The nanobody studied here covers a mixed surface on a DUF2255 family protein from a Chloroflexota bacterium: strands rich in hydrophobic side chains, the loops around them, and a lysine and an arginine on a neighbouring helix. Every structure is a prediction, and every effect on binding is estimated from those models, not measured.

Target sequence: MEIETVSRDGVVHRTIIWIVADDRDAHVRSVRGARGRWYRELRDRPEGALILAGNRVPVRGVAASDAASIELVSDLLRAKYGHRSAASTESMLTPETLPTTLRLEPA

Starting nanobody: QVQLVESGGGLVQAGGSLRLSCAASGRGFSELDIGWFRQAPGKEREIVGAILAISESTYYADSVRGRVTISRDYAQNTVYLQMNSLKPEDTAVYYCAAAAWLRRSEASRPDLWSYWGQGTQVTVSS

Structure prediction before any mutation:
């Protein structure tokens, strides 16, 4: 799945991301921490989109970096991706990545 | 564009089993929520169940819970509805539907699903 973000100069970028959800909300986290381009762009301009099967679904990125949200998203990442790619999953659980946890809301 | 084709419908005796298939044209099928709906004569279209793409979780209507299973075959780009212990009240046209992102609470609302198959008849005789 891809997230679409826009730079300060108006350049549109699409980046492959991991995405998780419970029954209520979808969440994303930057494996590159705060240096991740899509995270920085969405932080500066929270209006983005998910690209799902060629469909552009407008979203708004909302900070979800409280301890409970971080723990929930870490659990969801382990459940969805842990058996598929253990090393890549652990790279999503480092102290540098946790504060980049965002909730995606429909825009 | 996504086009959905259902197959596997037919006539079955009460207590029997049937597996419906939903195949999609094009790539990206694995990124869509897939729902199964049914419509019996004189009734409104109702959810049977769904598999949500992002959470990878399943939802089942109370009327069929314990008797149906939805699974996704990523290699074949197909979603299956396995129905067991079929009853005459399960007689309906069954529809496959797709959406680009639904919350679990939205899955039962037909108006929120963007793509629909043409349906397959399931008839359960006593």
């Amino acid at each position: 799945m891809e997230i679409e973000t826009v730079s300060r100069d108006g350049v549109v970028h699409r980046t492959i991301i991991w995405i998780v959800a419970d029954d209520r909300d979808a969440h994303v986290r930057s494996v590159r921490g705060a240096r991740g381009r899509w995270y920085r762009e969405l932080r500066d301009r929270p209006e983005g989109a998910l690209i799902l099967a060629g469909n552009r679904v407008p979203v708004r990125g909302v900070a979800a970096s409280d301890a409970a949200s971080i723990e929930l998203v870490s659990d969801l990442l382990r459940a969805k991706y842990g058996h598929r790619s253990a090393a890549s999953t652990e790279s999503m659980l480092t102290p540098e990545t946790l504060p980049t946890t965002l909730r995606l809301e429909p825009a | 564009q996504v086009q959905l084709v259902e197959s596997g419908g037919g006539l079955v005796q009460a207590g029997g089993s049937l597996r419906l298939s939903c195949a999609a044209s094009g790539r990206g099928f694995s990124e869509l929520d897939i729902g199964w709906f049914r419509q019996a004569p004189g009734k409104e279209r109702e959810i049977v169940g769904a598999i949500l793409a992002i959470s990878e979780s399943t939802y089942y209507a109370d009327s069929v819970r314990g008797r149906v299973t939805i699974s996704r075959d990523y290699a074949q780009n197909t979603v299956y509805l396995q129905m067991n212990s079929l009853k005459p009240e399960d007689t309906a046209v069954y529809y496959c539907a797709a959406a680009a992102w639904l919350r679990r609470s939205e899955a039962s609302r037909p108006d929120l699903w963007s793509y629909w198959g043409q349906g397959t008849q399931v008839t359960v005789s006593s």

Residues are numbered sequentially along each chain, not by an antibody scheme. Mutations are always in the binder, mainly in its loops CDR1, CDR2 and CDR3. Each mutant is built on and compared with the reference, the best design up to that point.

## Mutant 1: a shorter branch

In CDR2, Ile54 lies against target Met1, Ile19, Val20 and Ala21, and its backbone hydrogen-bonds to target Lys80. What does Ile54Val do?

Result: A large predicted loss, with no reliable binding pose. Valine is only one carbon shorter, but may leave this hydrophobic patch underfilled.

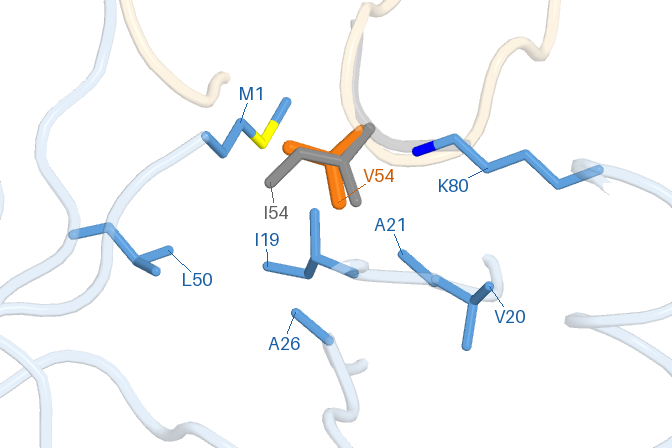
Ile54Val near target Met1, Ile19, Val20, Ala21 and Lys80, with the old side chain gray, the new one orange and target residues blue. These views use one predicted model apiece and draw its polar contacts as dashes; some don't hold up in repeat predictions, and the text doesn't count them.

## Mutant 2: an acid in CDR2

Binder Ser55 rests on target Ala21. How does Ser55Asp fare?

Result: It is predicted to be highly damaging, and the complex cannot be modelled with confidence. The position may be short of room, and target Asp22 and Asp23 could repel a negative charge.

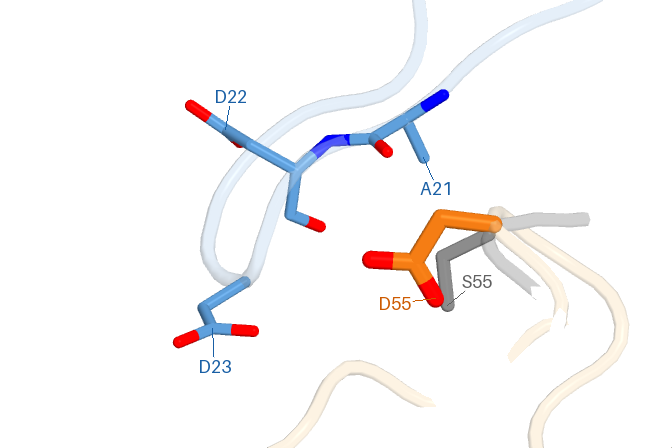
Ser55Asp, overlaid on the reference pose, near target Ala21, Asp22 and Asp23.

## Mutant 3: late in CDR3

Binder Ser114 has no consistent contact with the target. Does Ser114Leu matter?

Result: The mutant outperforms in silico and becomes the reference. Leucine grazes target Asn55, while binder Arg104 leaves target Asp23. The extra nonpolar surface may help, though so light a touch explains little.

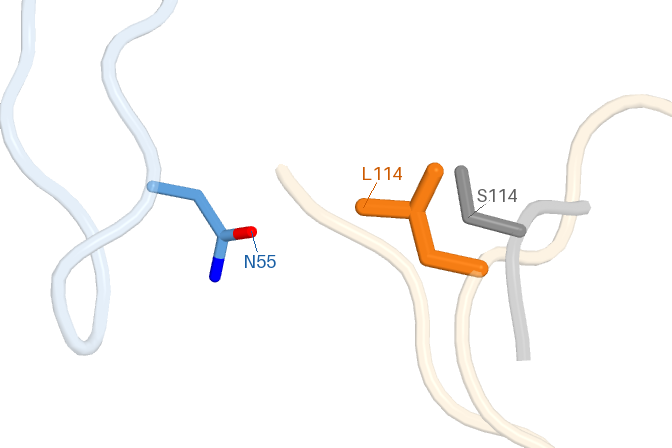
Ser114Leu beside target Asn55.

## Mutant 4: three CDR3 positions

Binder Trp101 spans target Ala26, Leu50, Val57, Val59, Leu104 and Pro106; Ala107 has no regular partner, and Leu114 brushes target Asn55. What follows from Trp101Phe, Ala107Leu and Leu114Ala?

Result: A predicted loss. Phenylalanine reaches only Ala26, Leu50 and Val57, and neither Leu107 nor Ala114 engages the target, although binder Arg104 gains a salt bridge to target Asp23. The smaller ring is a plausible cause, but so is removing Leu114.

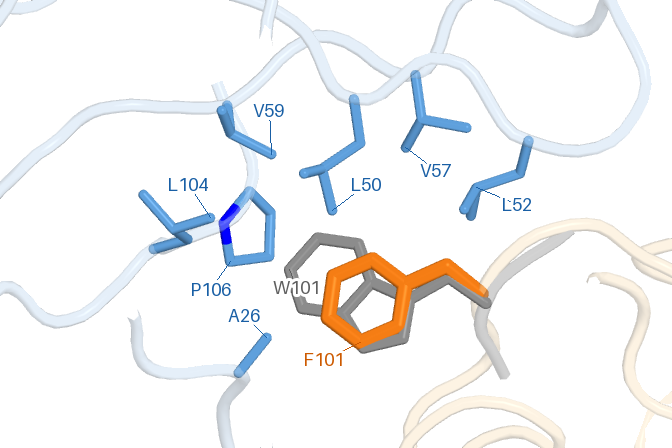
Trp101Phe among target Ala26, Leu50, Val57, Val59, Leu104 and Pro106.

## Mutant 5: an unbranched chain

Leu32 in CDR1 sits against target Ala53. What happens with Leu32Met?

Result: It is expected to hurt badly. Methionine still meets Ala53, but binder Glu31 loses contact with target Leu52. Leucine's branched shape may help hold this loop in place.

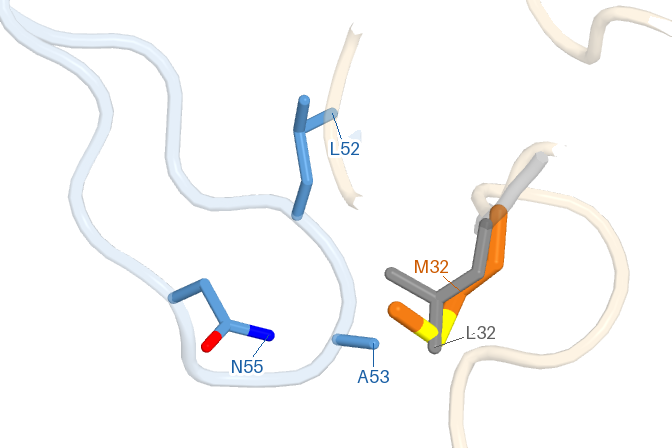
Leu32Met near target Leu52, Ala53 and Asn55.

## Mutant 6: across the CDRs

Binder Leu32 touches target Ala53, Glu56 contacts target Lys80 and forms a salt bridge with Arg84, and Ala100 lies on target Leu52 and Asn55. How do Leu32Val, Glu56Gln and Ala100Tyr fare together?

Result: They underperform by a wide margin in silico. Valine hardly reaches Ala53, and uncharged glutamine keeps Lys80 but loses the salt bridge. Tyrosine adds a hydrogen bond to Asn55, while binder Tyr115 loses its own and Ile54 leaves target Val20. No single mutation can be blamed.

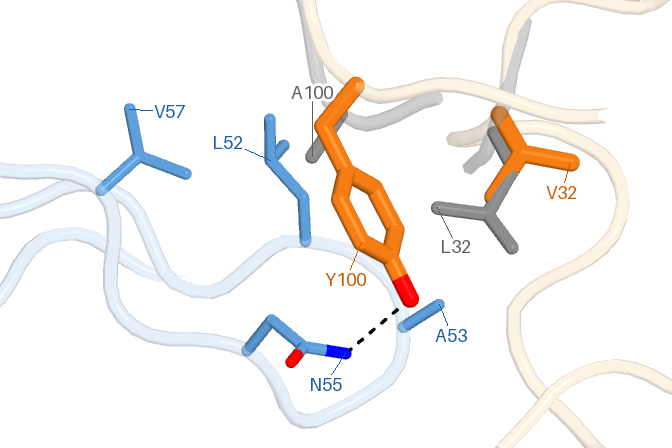
Ala100Tyr and Leu32Val near target Leu52, Ala53, Asn55 and Val57.

## Mutant 7: a polar ring

Binder Ala100 offers just a methyl group to target Leu52 and Asn55. What about Ala100His?

Result: It is predicted to be deleterious. Histidine keeps both contacts and hydrogen-bonds to the Leu52 backbone, but binder Trp101 loses target Val57. A ring here may nudge the neighbouring tryptophan out of place.

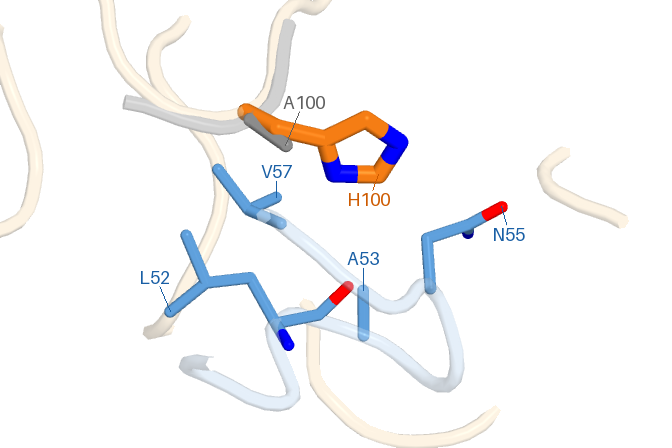
Ala100His near target Leu52, Ala53, Asn55 and Val57.

## Mutant 8: the end of CDR1

Binder Ile34 makes no lasting contact with the target. Does Ile34Val change anything?

Result: A predicted gain, and a new reference. Valine also stays off the target, and binder Arg103 loses a hydrogen bond to the backbone of target Arg24. The contacts do not explain the gain; packing within the nanobody may be involved.

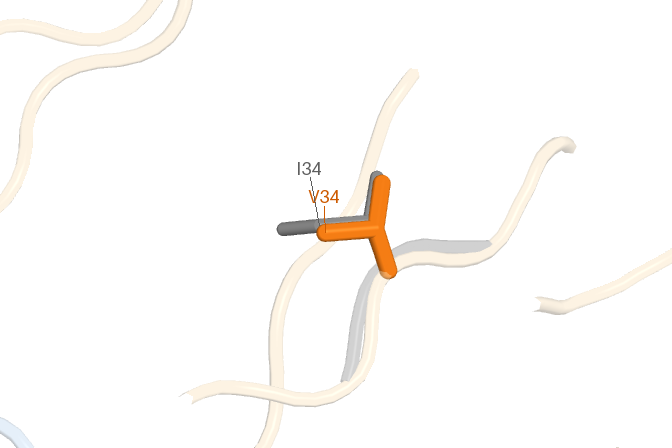
Ile34Val, with no target residue close enough to draw.

## Mutant 9: an aromatic at 32

In this reference, binder Leu32 contacts both Leu52 and Ala53 of the target. How does Leu32Phe compare?

Result: It is predicted to be strongly deleterious. Phenylalanine keeps only Ala53, and binder Ala100 loses target Asn55. As with methionine, hydrophobicity seems insufficient without leucine's shape.

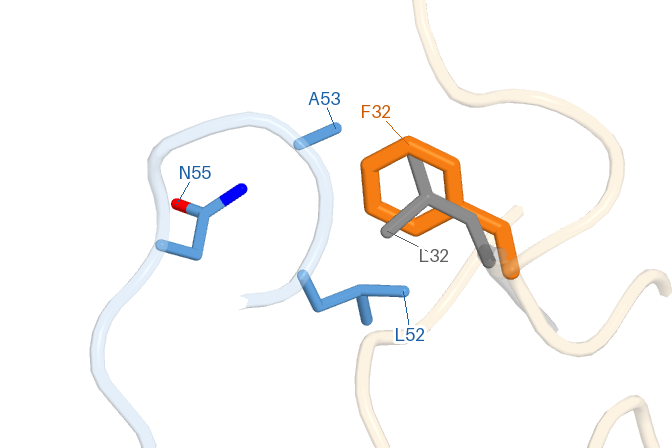
Leu32Phe near target Leu52, Ala53 and Asn55.

## Mutant 10: early in CDR1

Binder Arg27 only skims target Ala53. What does Arg27Trp bring?

Result: The mutant underperforms in silico. Tryptophan settles against Ala53, and binder Arg103 regains its hydrogen bond to target Arg24, so the contacts leave the loss unexplained.

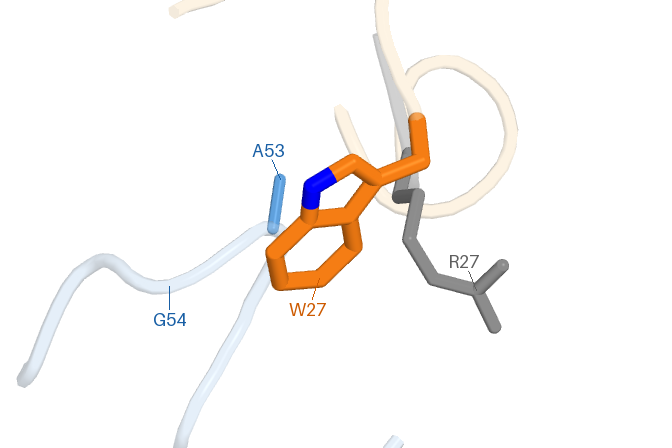
Arg27Trp beside target Ala53 and Gly54.

## Mutant 11: three hydrophobic residues

Binder Gly28 grazes target Ala53. Glu31 hydrogen-bonds to the backbones of target Met1 and Ala53 and lies against Met1 and Leu52, while Ala100 touches target Leu52 and Asn55. What do Gly28Phe, Glu31Leu and Ala100Phe do?

Result: The predicted loss is large, and no dependable pose emerges. Leucine cannot make the glutamate's side-chain hydrogen bonds, and either new ring could crowd the interface.

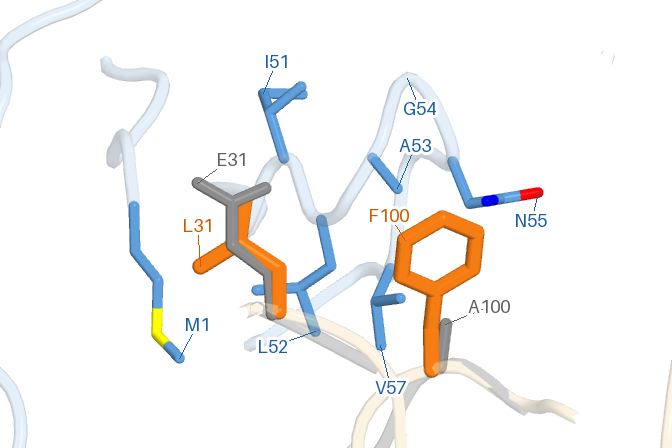
Glu31Leu and Ala100Phe, overlaid on the reference pose, near target Met1, Leu52, Ala53 and Asn55.

## Mutant 12: rearranged charges

Binder Leu32 contacts target Leu52 and Ala53, Glu56 pairs with target Arg84 and touches Lys80, and Arg103 rests on target Pro106. How do Leu32Arg, Glu56Val and Arg103Met fare?

Result: The combination is expected to hurt severely, leaving the binder's placement uncertain. Putting a charge against nonpolar residues and removing a salt bridge could both contribute.

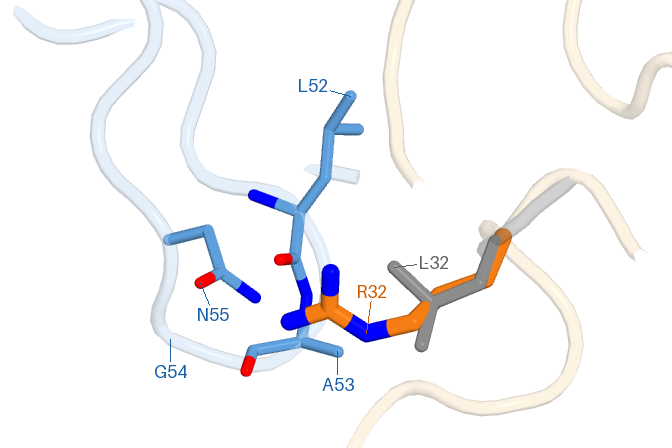
Leu32Arg, overlaid on the reference pose, near target Leu52, Ala53, Gly54 and Asn55.

## Mutant 13: the middle of CDR3

Binder Arg104, Ser105 and Ala107 have no persistent target contacts. What comes of Arg104Gly, Ser105Ala and Ala107Leu?

Result: The trio is predicted to be advantageous and is carried forward. The new residues also stay off the target, but binder Arg103 gains a salt bridge to target Asp25 and the hydrogen bond to the Arg24 backbone, while Ala100 loses target Asn55. The loop may present Arg103 better, though no one mutation can be credited.

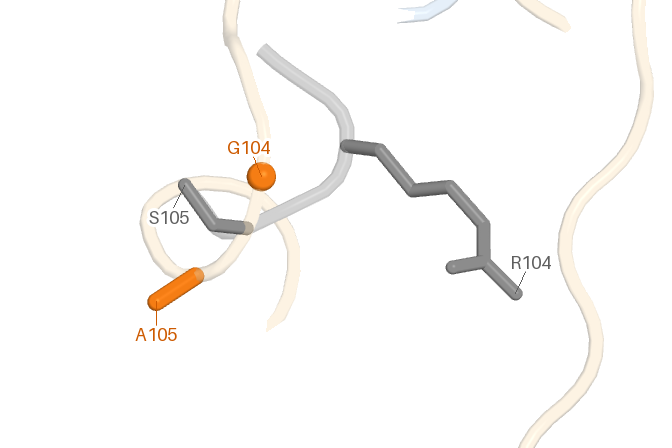
Arg104Gly and Ser105Ala, with no target residue close enough to draw.

## Mutant 14: an isomer at 54

Binder Ile54 still covers target Met1, Ile19, Val20 and Ala21, with its backbone bonded to Lys80. What does Ile54Leu do?

Result: It is predicted to be neutral, and the reference stays. Leucine keeps Met1, Ile19 and the Lys80 hydrogen bond, but not Val20 or Ala21. Set beside valine, this suggests that volume matters more here than branching.

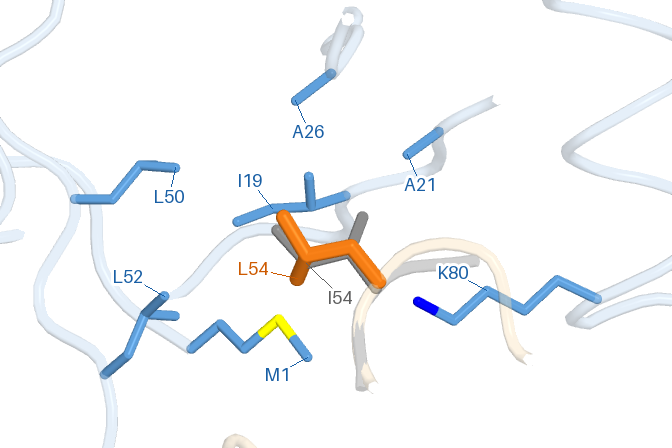
Ile54Leu near target Met1, Ile19, Ala21 and Lys80.

## Mutant 15: three polar residues

Binder Leu32 lies on target Leu52 and Ala53, Ser55 on target Ala21, and Glu56 against target Lys80 and Arg84. What follows from Leu32Gln, Ser55Arg and Glu56Ser?

Result: A large predicted loss, without a trustworthy pose. Arginine, like aspartate, may be too big for position 55, but losing the leucine or the salt bridge could equally be responsible.

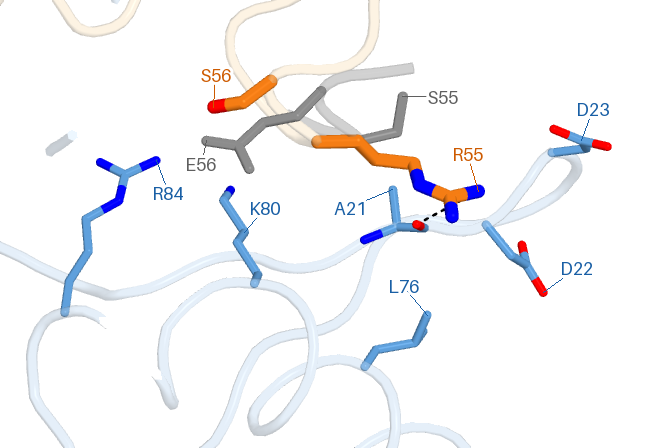
Ser55Arg and Glu56Ser near target Ala21, Asp22, Asp23, Lys80 and Arg84.

## Mutant 16: positions 31, 54 and 101

Binder Glu31 bonds to the backbones of target Met1 and Ala53, Ile54 covers the patch around target Ile19, and Trp101 spans target Ala26, Leu50, Val57, Val59 and Pro106. How do Glu31Lys, Ile54Leu and Trp101Met compare?

Result: They are predicted to be very damaging, and no convincing complex forms in the model. Ile54Leu alone is tolerated in silico, so suspicion falls on lysine, which cannot accept hydrogen bonds as glutamate does, and methionine, which lacks tryptophan's broad face.

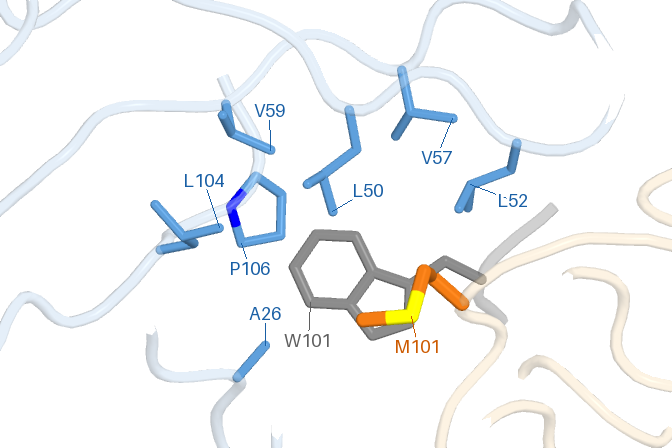
Trp101Met, overlaid on the reference pose, among target Ala26, Leu50, Val57, Val59 and Pro106.

## Mutant 17: a charge reversal

Binder Arg103 forms a salt bridge with target Asp25, hydrogen-bonds to the Arg24 backbone and rests on Pro106. What happens with Arg103Glu?

Result: The mutant underperforms sharply in silico and cannot be placed reliably. Glutamate would face target Asp25 and nearby Asp23, probably turning attraction into repulsion.

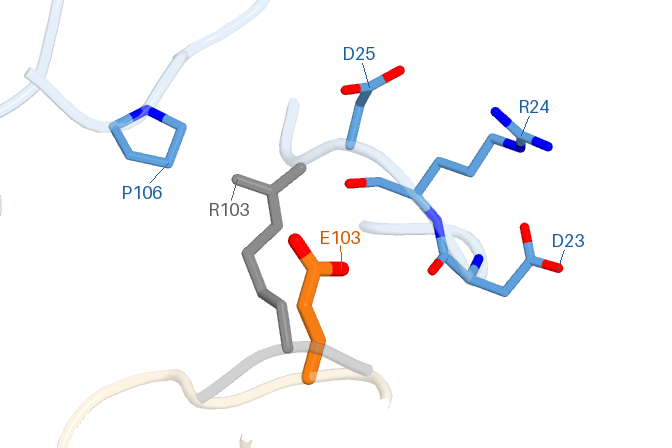
Arg103Glu, overlaid on the reference pose, near target Asp23, Arg24, Asp25 and Pro106.

## Mutant 18: a glycine in CDR3

Binder Ala99 has no regular target partner. Does Ala99Gly matter?

Result: It is predicted to be tolerated, with no clear gain, and is not kept. Glycine stays off the target too. Binder Trp101 regains target Leu104 while Arg103 loses its bonds to target Arg24 and Asp25, changes that may offset each other.

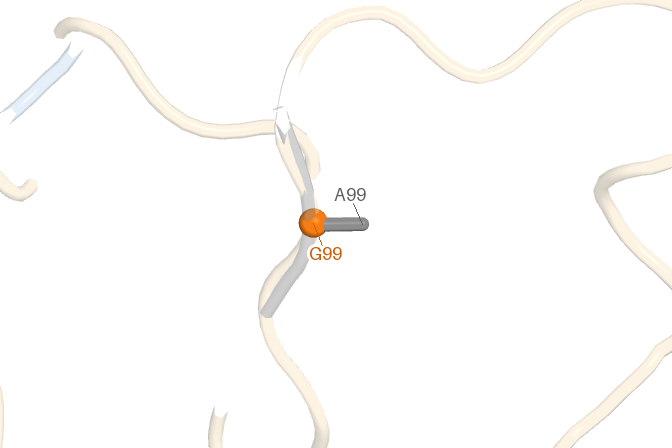
Ala99Gly, with no target residue close enough to draw.

## What this target wants

The best design is mutant 13, which carries Ile34Val, Arg104Gly, Ser105Ala, Ala107Leu and Ser114Leu. It far outperforms the starting nanobody in silico, and its interface is predicted with confidence.

Final sequence: QVQLVESGGGLVQAGGSLRLSCAASGRGFSELDVGWFRQAPGKEREIVGAILAISESTYYADSVRGRVTISRDYAQNTVYLQMNSLKPEDTAVYYCAAAAWLRGAELSRPDLWLYWGQGTQVTVSS

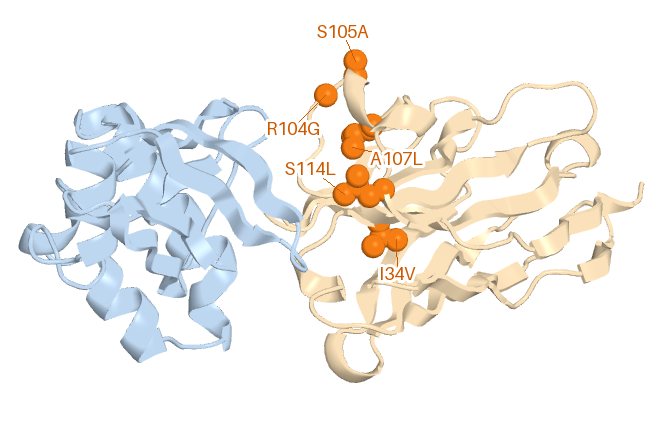
The final complex, with the target pale blue, the binder pale orange and side chains that differ from the start as orange spheres.

The predictions favor a set of closely fitted hydrophobic binder residues: isoleucine or leucine at 54 over target Met1 and Ile19, leucine at 32 against target Leu52 and Ala53, and tryptophan at 101 across the patch around target Leu50 and Val57. Small residues appear to suit positions 55 and 100.

Around these, the models favor binder Arg103 by target Asp25, Glu56 by target Arg84, Glu31 at the target's Met1 and Ala53 backbones, and Leu114 and Tyr115 by target Asn55. The case for Trp101, Glu31 and Glu56 rests on contacts and combined mutations, and Tyr115 is never mutated.

The predicted gains all come from positions with little or no target contact, so these are worth exploring. The predictions argue against acids at 55 or 103, valine at 54, rings at 100, tryptophan at 27 and replacing Leu32, even when a mutation adds a new contact.